Designing a minibinder against a Chitinophaga phosphopantetheinyl transferase domain

A surface that mixes aromatic rings with acidic and basic side chains poses a double problem: a binder must cover the rings without leaving buried charges unpaired. The target here, a 4'-phosphopantetheinyl transferase domain-containing protein from Chitinophaga, presented such a site to a 94-residue minibinder. All structures and binding effects described below were computed, not measured.

Target sequence: MIGNDIVDLRLACQESNWQRRGYLGKIFTAAEQEMICGASEPSDMVWLLWSCKEAAYKIVNRVTNVRVYNPVKFDCTLLHQQGHSVTGKIFHESKSYAFISNRQDSCIHTVAVAHEIFFDSLDIYTGSSWPIHLFEECALMKNQDGIPYIMNCYNDSPVPVSISHHGEYYGLVRKKAQL

Starting binder: GLAAVEELRERFRGLLGSDDEAEVIRVMKEALREVLESLGDGDDDGPDYDWRFLFRDAYYLLMMDDNDDDIEVDADFRQQFLAFLDLVVARLAQ

Predicted starting complex, target first:
């Protein structure tokens, strides 16, 4: 199972006031608030952590059909940072999810998976235009619950996909095609 | 559906300048419930819409627990919420 979230950082700055009274305490744990306050760019940390929670929630929602969630109950831990890439874990109830988040230009694209081994099987797209070239030999479909998947023109095996769009940016994650 | 969201949008528009923050919050929460029921359970897909980002501040601040007393619904927040409702109405009308 996969989930993603993409954040246009310029648009997020215009759309949200994370410094509003009550905001941090409703969304972030005390440890996450310390990460935000200690970051060289606190706003970027806010969107990184929130994108992790949203990406993991997508997995939880698809598995449990739970539409209401409490973001503070998704507990994020940052494990490694190299350049513009961050990896870590997201804990929710008795389960743990792995994430990788990449900053590119003025966006953050976060991808979460049920287990870190699954990252090796994913194609991750981040860009400022819809990636129509990825659909030349396959079709983007939705199931009865509105969950997207890809149908390959050459076989009947549906391929999991997760899509996010914010401002000028598109994020797409799919399982790599089998040969 | 569309008619219910349009009705709630117009009720909320009438509260943009209201000093009754409890009523503003109550109408915002009612509108959020109707939006969730109208848009369904699926992920965003394709280029047209990412309602969850525009909705995030309002949804998570207002819907996650019963304690609303720390939440500030100032003029900027109300205008952002109205803009969000306009986008939902436009999407539902298609």
């Amino acid at each position: 199972m996969i989930g993603n979230d993409i954040v246009d950082l310029r648009l997020a700055c215009q759309e949200s006031n994370w410094q509003r009274r009550g905001y941090l305490g409703k969304i972030f744990t005390a440890a996450e608030q310390e990460m935000i306050c200690g970051a060289s760019e606190p706003s970027d940390m806010v969107w990184l952590l929130w994108s992790c929670k949203e990406a993991a929630y997508k997995i939880v929602n698809r598995v449990t059909n739970v539409r209401v969630y409490n973001p503070v109950k998704f507990d994020c831990t940052l494990l490694h940072q190299q350049g513009h890439s961050v990896t870590g874990k997201i804990f929710h109830e008795s389960k743990s999810y792995a994430f990788i988040s990449n900053r590119q230009d003025s966006c953050i694209h976060t991808v979460a998976v049920a287990h870190e081994i699954f990252f090796d099987s994913l194609d991750i797209y981040t860009g400022s235009s819809w990636p129509i070239h990825l659909f030349e030999e396959c079709a983007l479909m939705k199931n009865q619950d509105g969950i997207p998947y890809i149908m390959n023109c050459y076989n009947d095996s549906p391929v999991p996909v997760s899509i996010s769009h914010h401002g000028e940016y598109y994020g797409l994650v799919r399982k790599k095609a089998q040969l | 559906g569309l008619a219910a969201v349009e009705e709630l949008r117009e009720r909320f528009r009438g509260l943009l300048g209201s000093d009754d923050e409890a009523e503003v919050i109550r109408v915002m929460k009612e509108a959020l419930r109707e939006v969730l029921e109208s848009l369904g359970d699926g992920d965003d897909d394709g280029p047209d819409y990412d309602w969850r980002f525009l909705f995030r501040d309002a949804y998570y601040l207002l819907m996650m627990d019963d304690n609303d007393d720390d939440i500030e619904v100032d003029a900027d927040f109300r205008q952002q919420f109205l803009a969000f409702l306009d986008l939902v109405v436009a999407r539902l009308a298609q």

Each variant was built from the working design, the best so far, and compared with it; mutations always refer to the binder. The first, E37D, shortened a helix 2 glutamate that had no lasting contact with the target. Predicted binding was essentially unchanged, and the aspartate likewise stayed out of the interface.

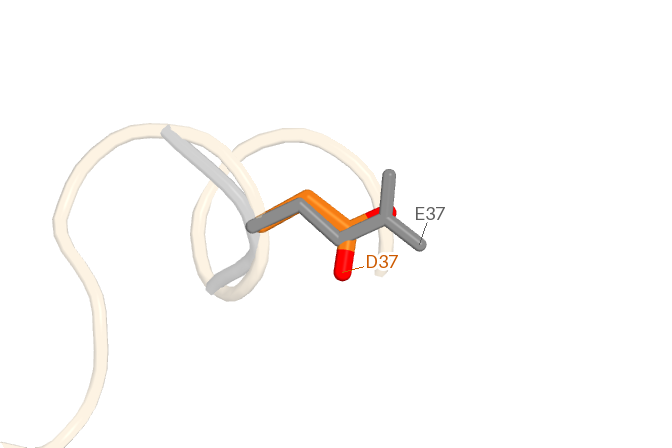
E37D, with the old binder overlaid on the new pose, the old side chain gray and the new orange; target residues, blue in other close-ups, are too distant to appear. Throughout, dashed lines are the polar contacts of just the one model drawn; a bond that most other predictions lack is treated as absent in the text.

D41Q/Y49S/D76Q altered loop residue Asp41, which formed a salt bridge with target Arg67; loop residue Tyr49, which grazed target His165; and Asp76 in helix 4, which had no regular partner. The calculation favored this variant, and it became the working design. The new side chains touched the target only lightly, but binder Leu36 and Tyr59 now rested against target Val68, and binder Arg52 hydrogen-bonded to the backbone of target Ile6. The benefit may have been indirect, and no single mutation could be credited.

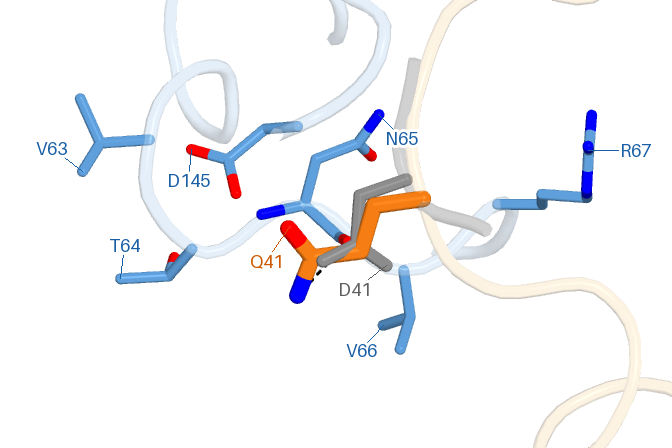
D41Q beside target Asn65, Arg67 and Asp145.

Y60I replaced a helix 3 tyrosine that lay against target Ile27, Trp50, Tyr69 and Pro71. The variant was predicted to bind more weakly and was set aside. Isoleucine reached only target Tyr23 and Ile27, suggesting that a short, branched side chain could not cover this patch as the ring had.

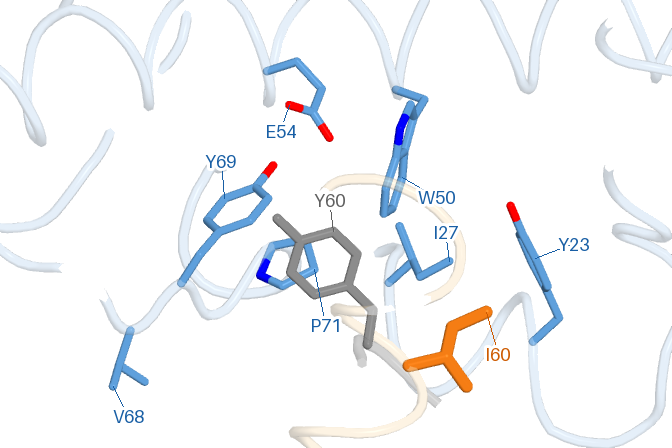
Y60I among target Tyr23, Ile27, Trp50, Tyr69 and Pro71.

G42D put an acid in place of a loop glycine that brushed target Arg67 and Asp145. The calculation showed no real preference, so glycine stayed. The aspartate found no steady partner, and contacts gained elsewhere may have offset others lost.

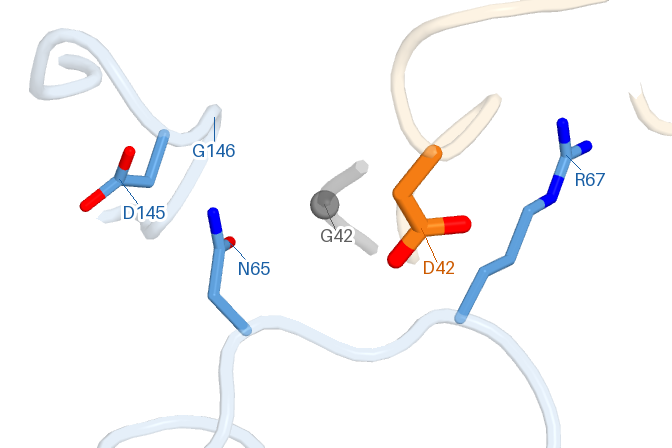
G42D near target Asn65, Arg67 and Asp145.

In helix 3, R56V replaced an arginine that lay against target Trp50 and paired with target Glu54. This was predicted to diminish binding sharply and was rejected. No reliable pose emerged, but valine has neither the reach nor the charge for that salt bridge, a likely reason for the loss.

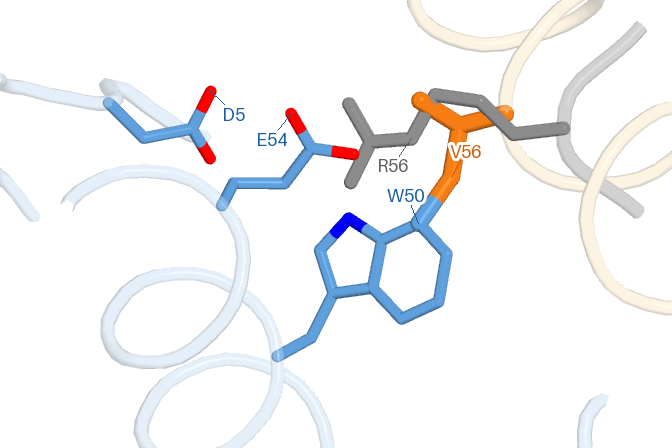
R56V with target Asp5, Trp50 and Glu54.

D43Q/N67W/E72T changed three loop residues. Asp43 had skimmed target Arg67 and Lys142, while the backbones of Asn67 and Glu72 had hydrogen-bonded to target Lys26 and Arg20, respectively. The calculation strongly disfavored the combination, which was dropped. The binder could not be placed with confidence, leaving the cause unresolved.

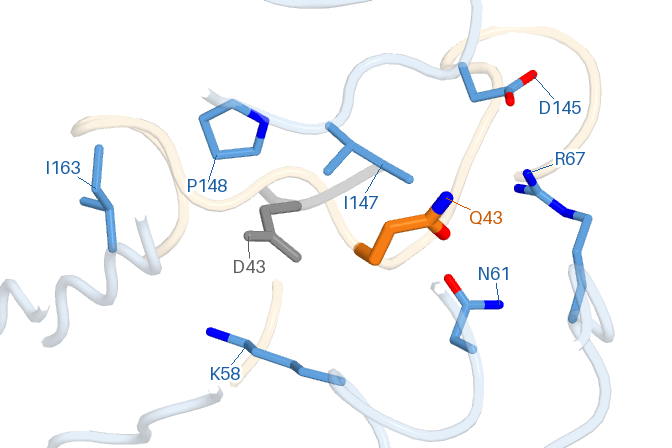
D43Q with target Lys58, Asn61, Arg67 and Pro148.

D69Y exchanged a loop aspartate whose backbone bonded to target Arg21. Predicted binding hardly moved, and aspartate was retained. The tyrosine made no persistent contact, so its ring apparently added little.

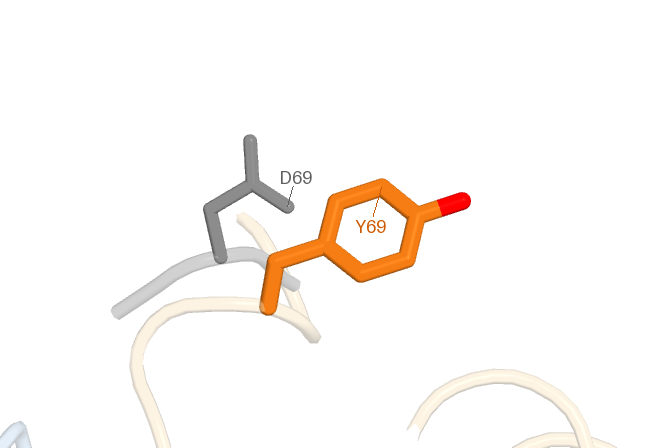
D69Y, with no target residue near enough to draw.

L36K/D45K/D74N replaced Leu36 in helix 2, which touched target Val68, and loop residues Asp45 and Asp74, which formed salt bridges with target Lys142 and Arg20. The variant was predicted to bind far more weakly and was discarded. It gave no dependable pose. Removing acids and adding lysines near basic target residues plausibly spoiled the charge match, although the individual effects were not separated.

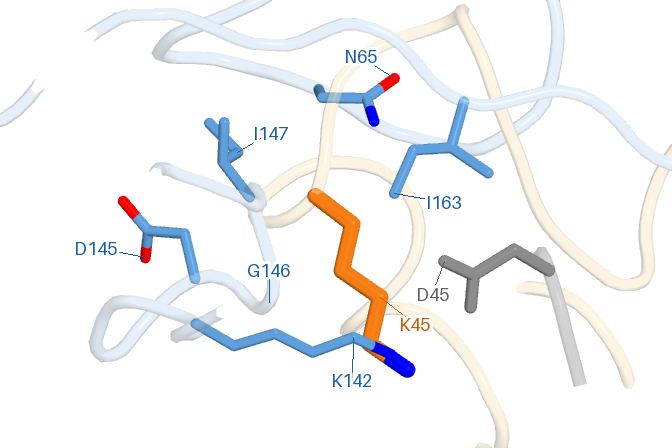
D45K, overlaid on the earlier design's pose, near target Lys142, Asp145 and Ile163.

Next came D57G/M64R/Q80F. Asp57 in helix 3 had hydrogen-bonded to target Ser16 and Tyr23, loop residue Met64 had covered target Tyr69, Asn70 and Pro71, and Gln80 in helix 4 had grazed target Gln14, Glu15 and Arg20. The set was heavily disfavored by the calculation and was not kept. Its pose was uncertain; glycine may have loosened the helix, or either of the other residues may have fitted poorly.

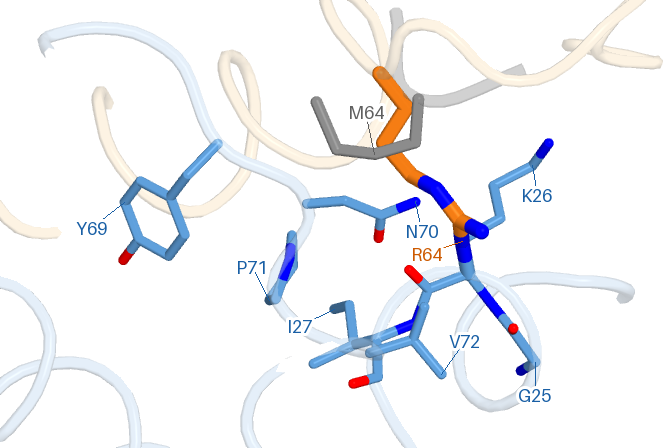
M64R beside target Lys26, Tyr69, Asn70 and Pro71.

A83R lengthened a helix 4 residue that had no stable target contact. This mutation was predicted to boost binding greatly and entered the working design. Arg83 formed a salt bridge with target Glu15, probably helping by reaching a charge that alanine could not. Elsewhere, binder Asp43 paired with target Arg62 and binder Asp50 bonded to target His165, while binder Arg52 lost its links to target Asp5 and Ile6.

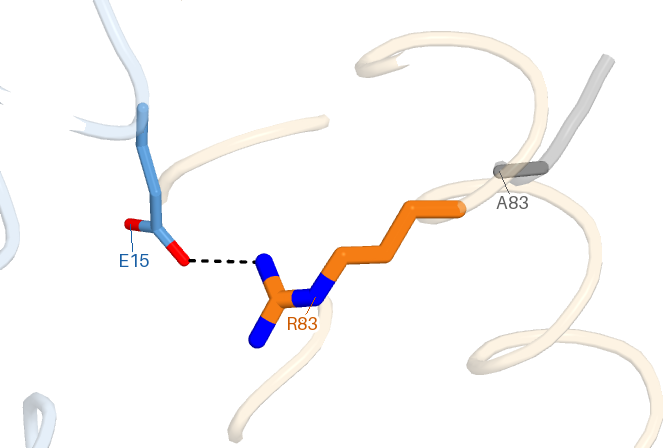
A83R and target Glu15.

L36V/L54S/E72D shortened Leu36, by then without a steady partner; Leu54 in helix 3, which leaned on target Glu15; and Glu72, whose backbone bonded to target Arg20. Much weaker binding was predicted, so the working design stood. Asp72 kept the backbone bond, while Val36 and Ser54 only brushed target Arg67 and Glu15, respectively, and binder Phe53 lost contact with target Trp50. Poorer packing around helix 3 was one possible cause, though no variant tested L54S alone.

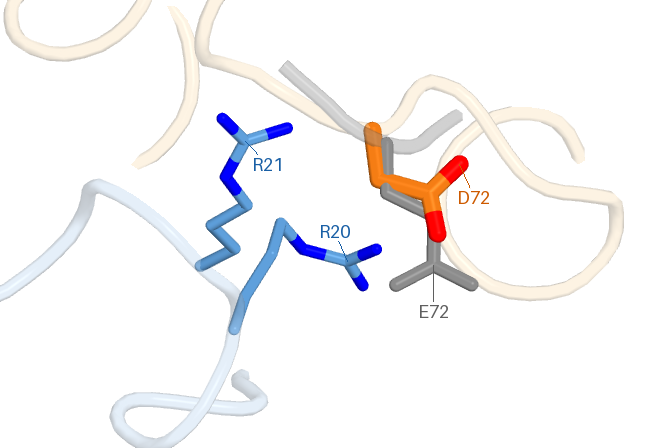
E72D beside target Arg20 and Arg21.

D57A/M64Q/Q76R revisited Asp57, still bonded to target Ser16 and Tyr23, and Met64, still against target Tyr69, Asn70 and Pro71. Gln76 had lightly touched target Gln14 and Asn17. The calculation rated the variant about level with the working design, and it was not adopted. Ala57 and Gln64 made only glancing contacts, whereas Arg76 bonded to the backbone of target Gln14, perhaps compensating. Asp57 and Met64 were thus replaceable, at least in this combination.

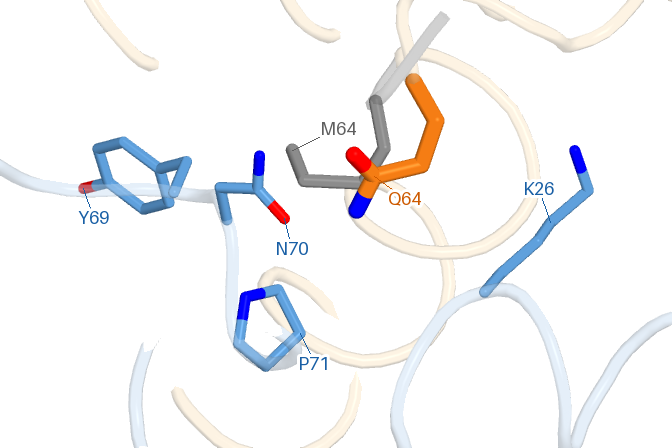
M64Q with target Lys26, Tyr69, Asn70 and Pro71.

E72S changed only the glutamate whose backbone bonded to target Arg20. It made little difference to computed binding and was not carried forward. Serine preserved the bond, consistent with an interaction that needed only the main chain.

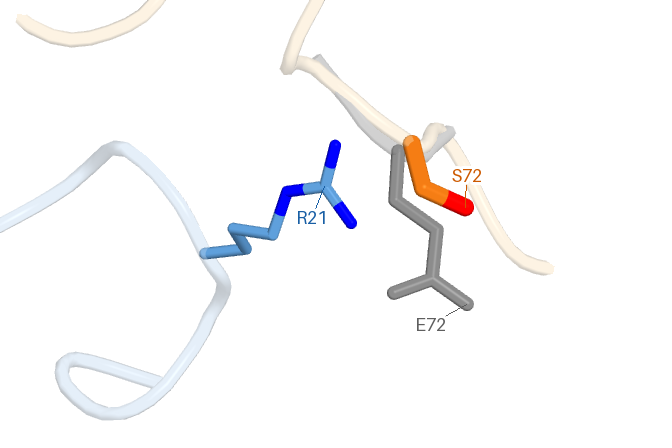
E72S near target Arg21.

L61Y enlarged a helix 3 leucine that sat against target Tyr23 and Lys26. The variant was predicted to bind more tightly and became the working design. Tyrosine kept those contacts, extended over target Arg20, Arg21 and Gly22, and hydrogen-bonded to the Arg21 backbone. A broad ring with a polar tip probably suited the exposed main chain of this loop.

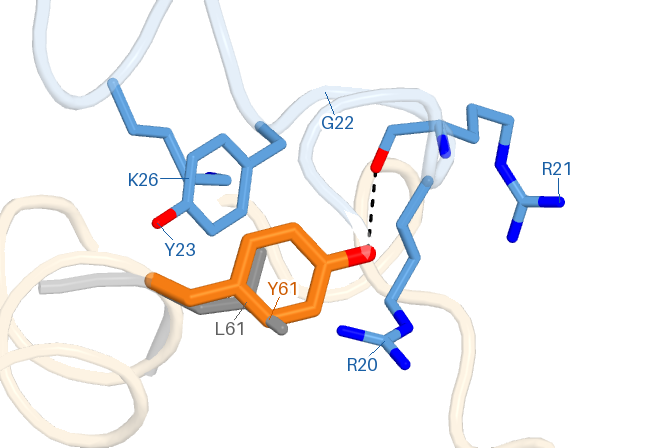
L61Y among target Arg20, Arg21, Gly22, Tyr23 and Lys26.

D43Y replaced the aspartate that now paired with target Arg62 and touched target Pro148. Predicted binding stayed about the same, and aspartate remained. Tyrosine hydrogen-bonded to Arg62 and lay against target Asn61 and Ile147, apparently an even trade for the salt bridge.

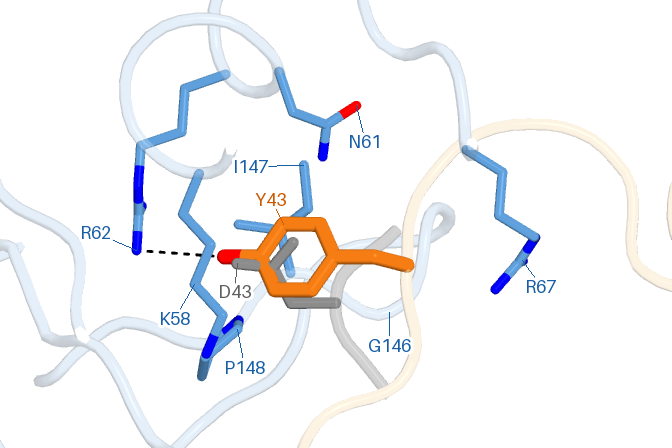
D43Y with target Asn61, Arg62, Ile147 and Pro148.

The best design overall carried D41Q/Y49S/L61Y/D76Q/A83R. Its interface was modelled with confidence, and it was predicted to bind far more tightly than the start.

Final binder: GLAAVEELRERFRGLLGSDDEAEVIRVMKEALREVLESLGQGDDDGPDSDWRFLFRDAYYYLMMDDNDDDIEVDAQFRQQFLRFLDLVVARLAQ

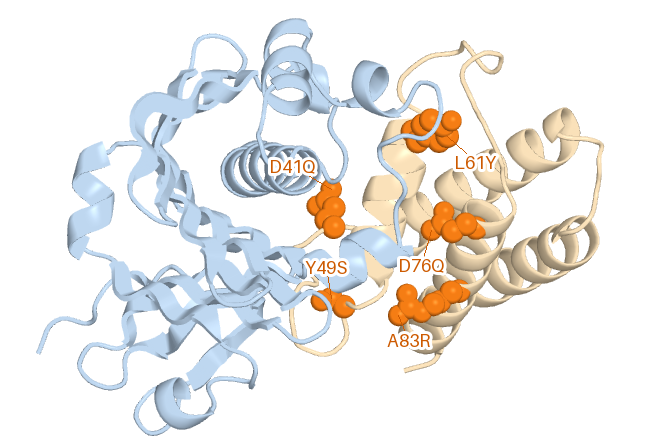
The final complex, with the target pale blue, the binder pale orange and side chains that differ from the start as orange spheres.

Taken together, the predictions favored an interface built on binder helix 3, with arginine at 56 facing target Glu54, an aromatic ring at 60 against target Trp50, Tyr69 and Pro71, and tyrosine at 61 reaching the backbone of target Arg21. In helix 4 they strongly favored arginine at 83, opposite target Glu15. Binder Phe53 and Leu54 supplied further packing, and binder Asp45, Asp65 and Asp74 met basic target residues, although none of these was tested alone. Positions 37, 42, 43, 69 and 72 tolerated the single mutations tried. The predictions argued against short, branched side chains at 56 or 60 and, less certainly, against trimming Leu54, placing glycine in helix 3, or removing several acids that face the target's positive charges.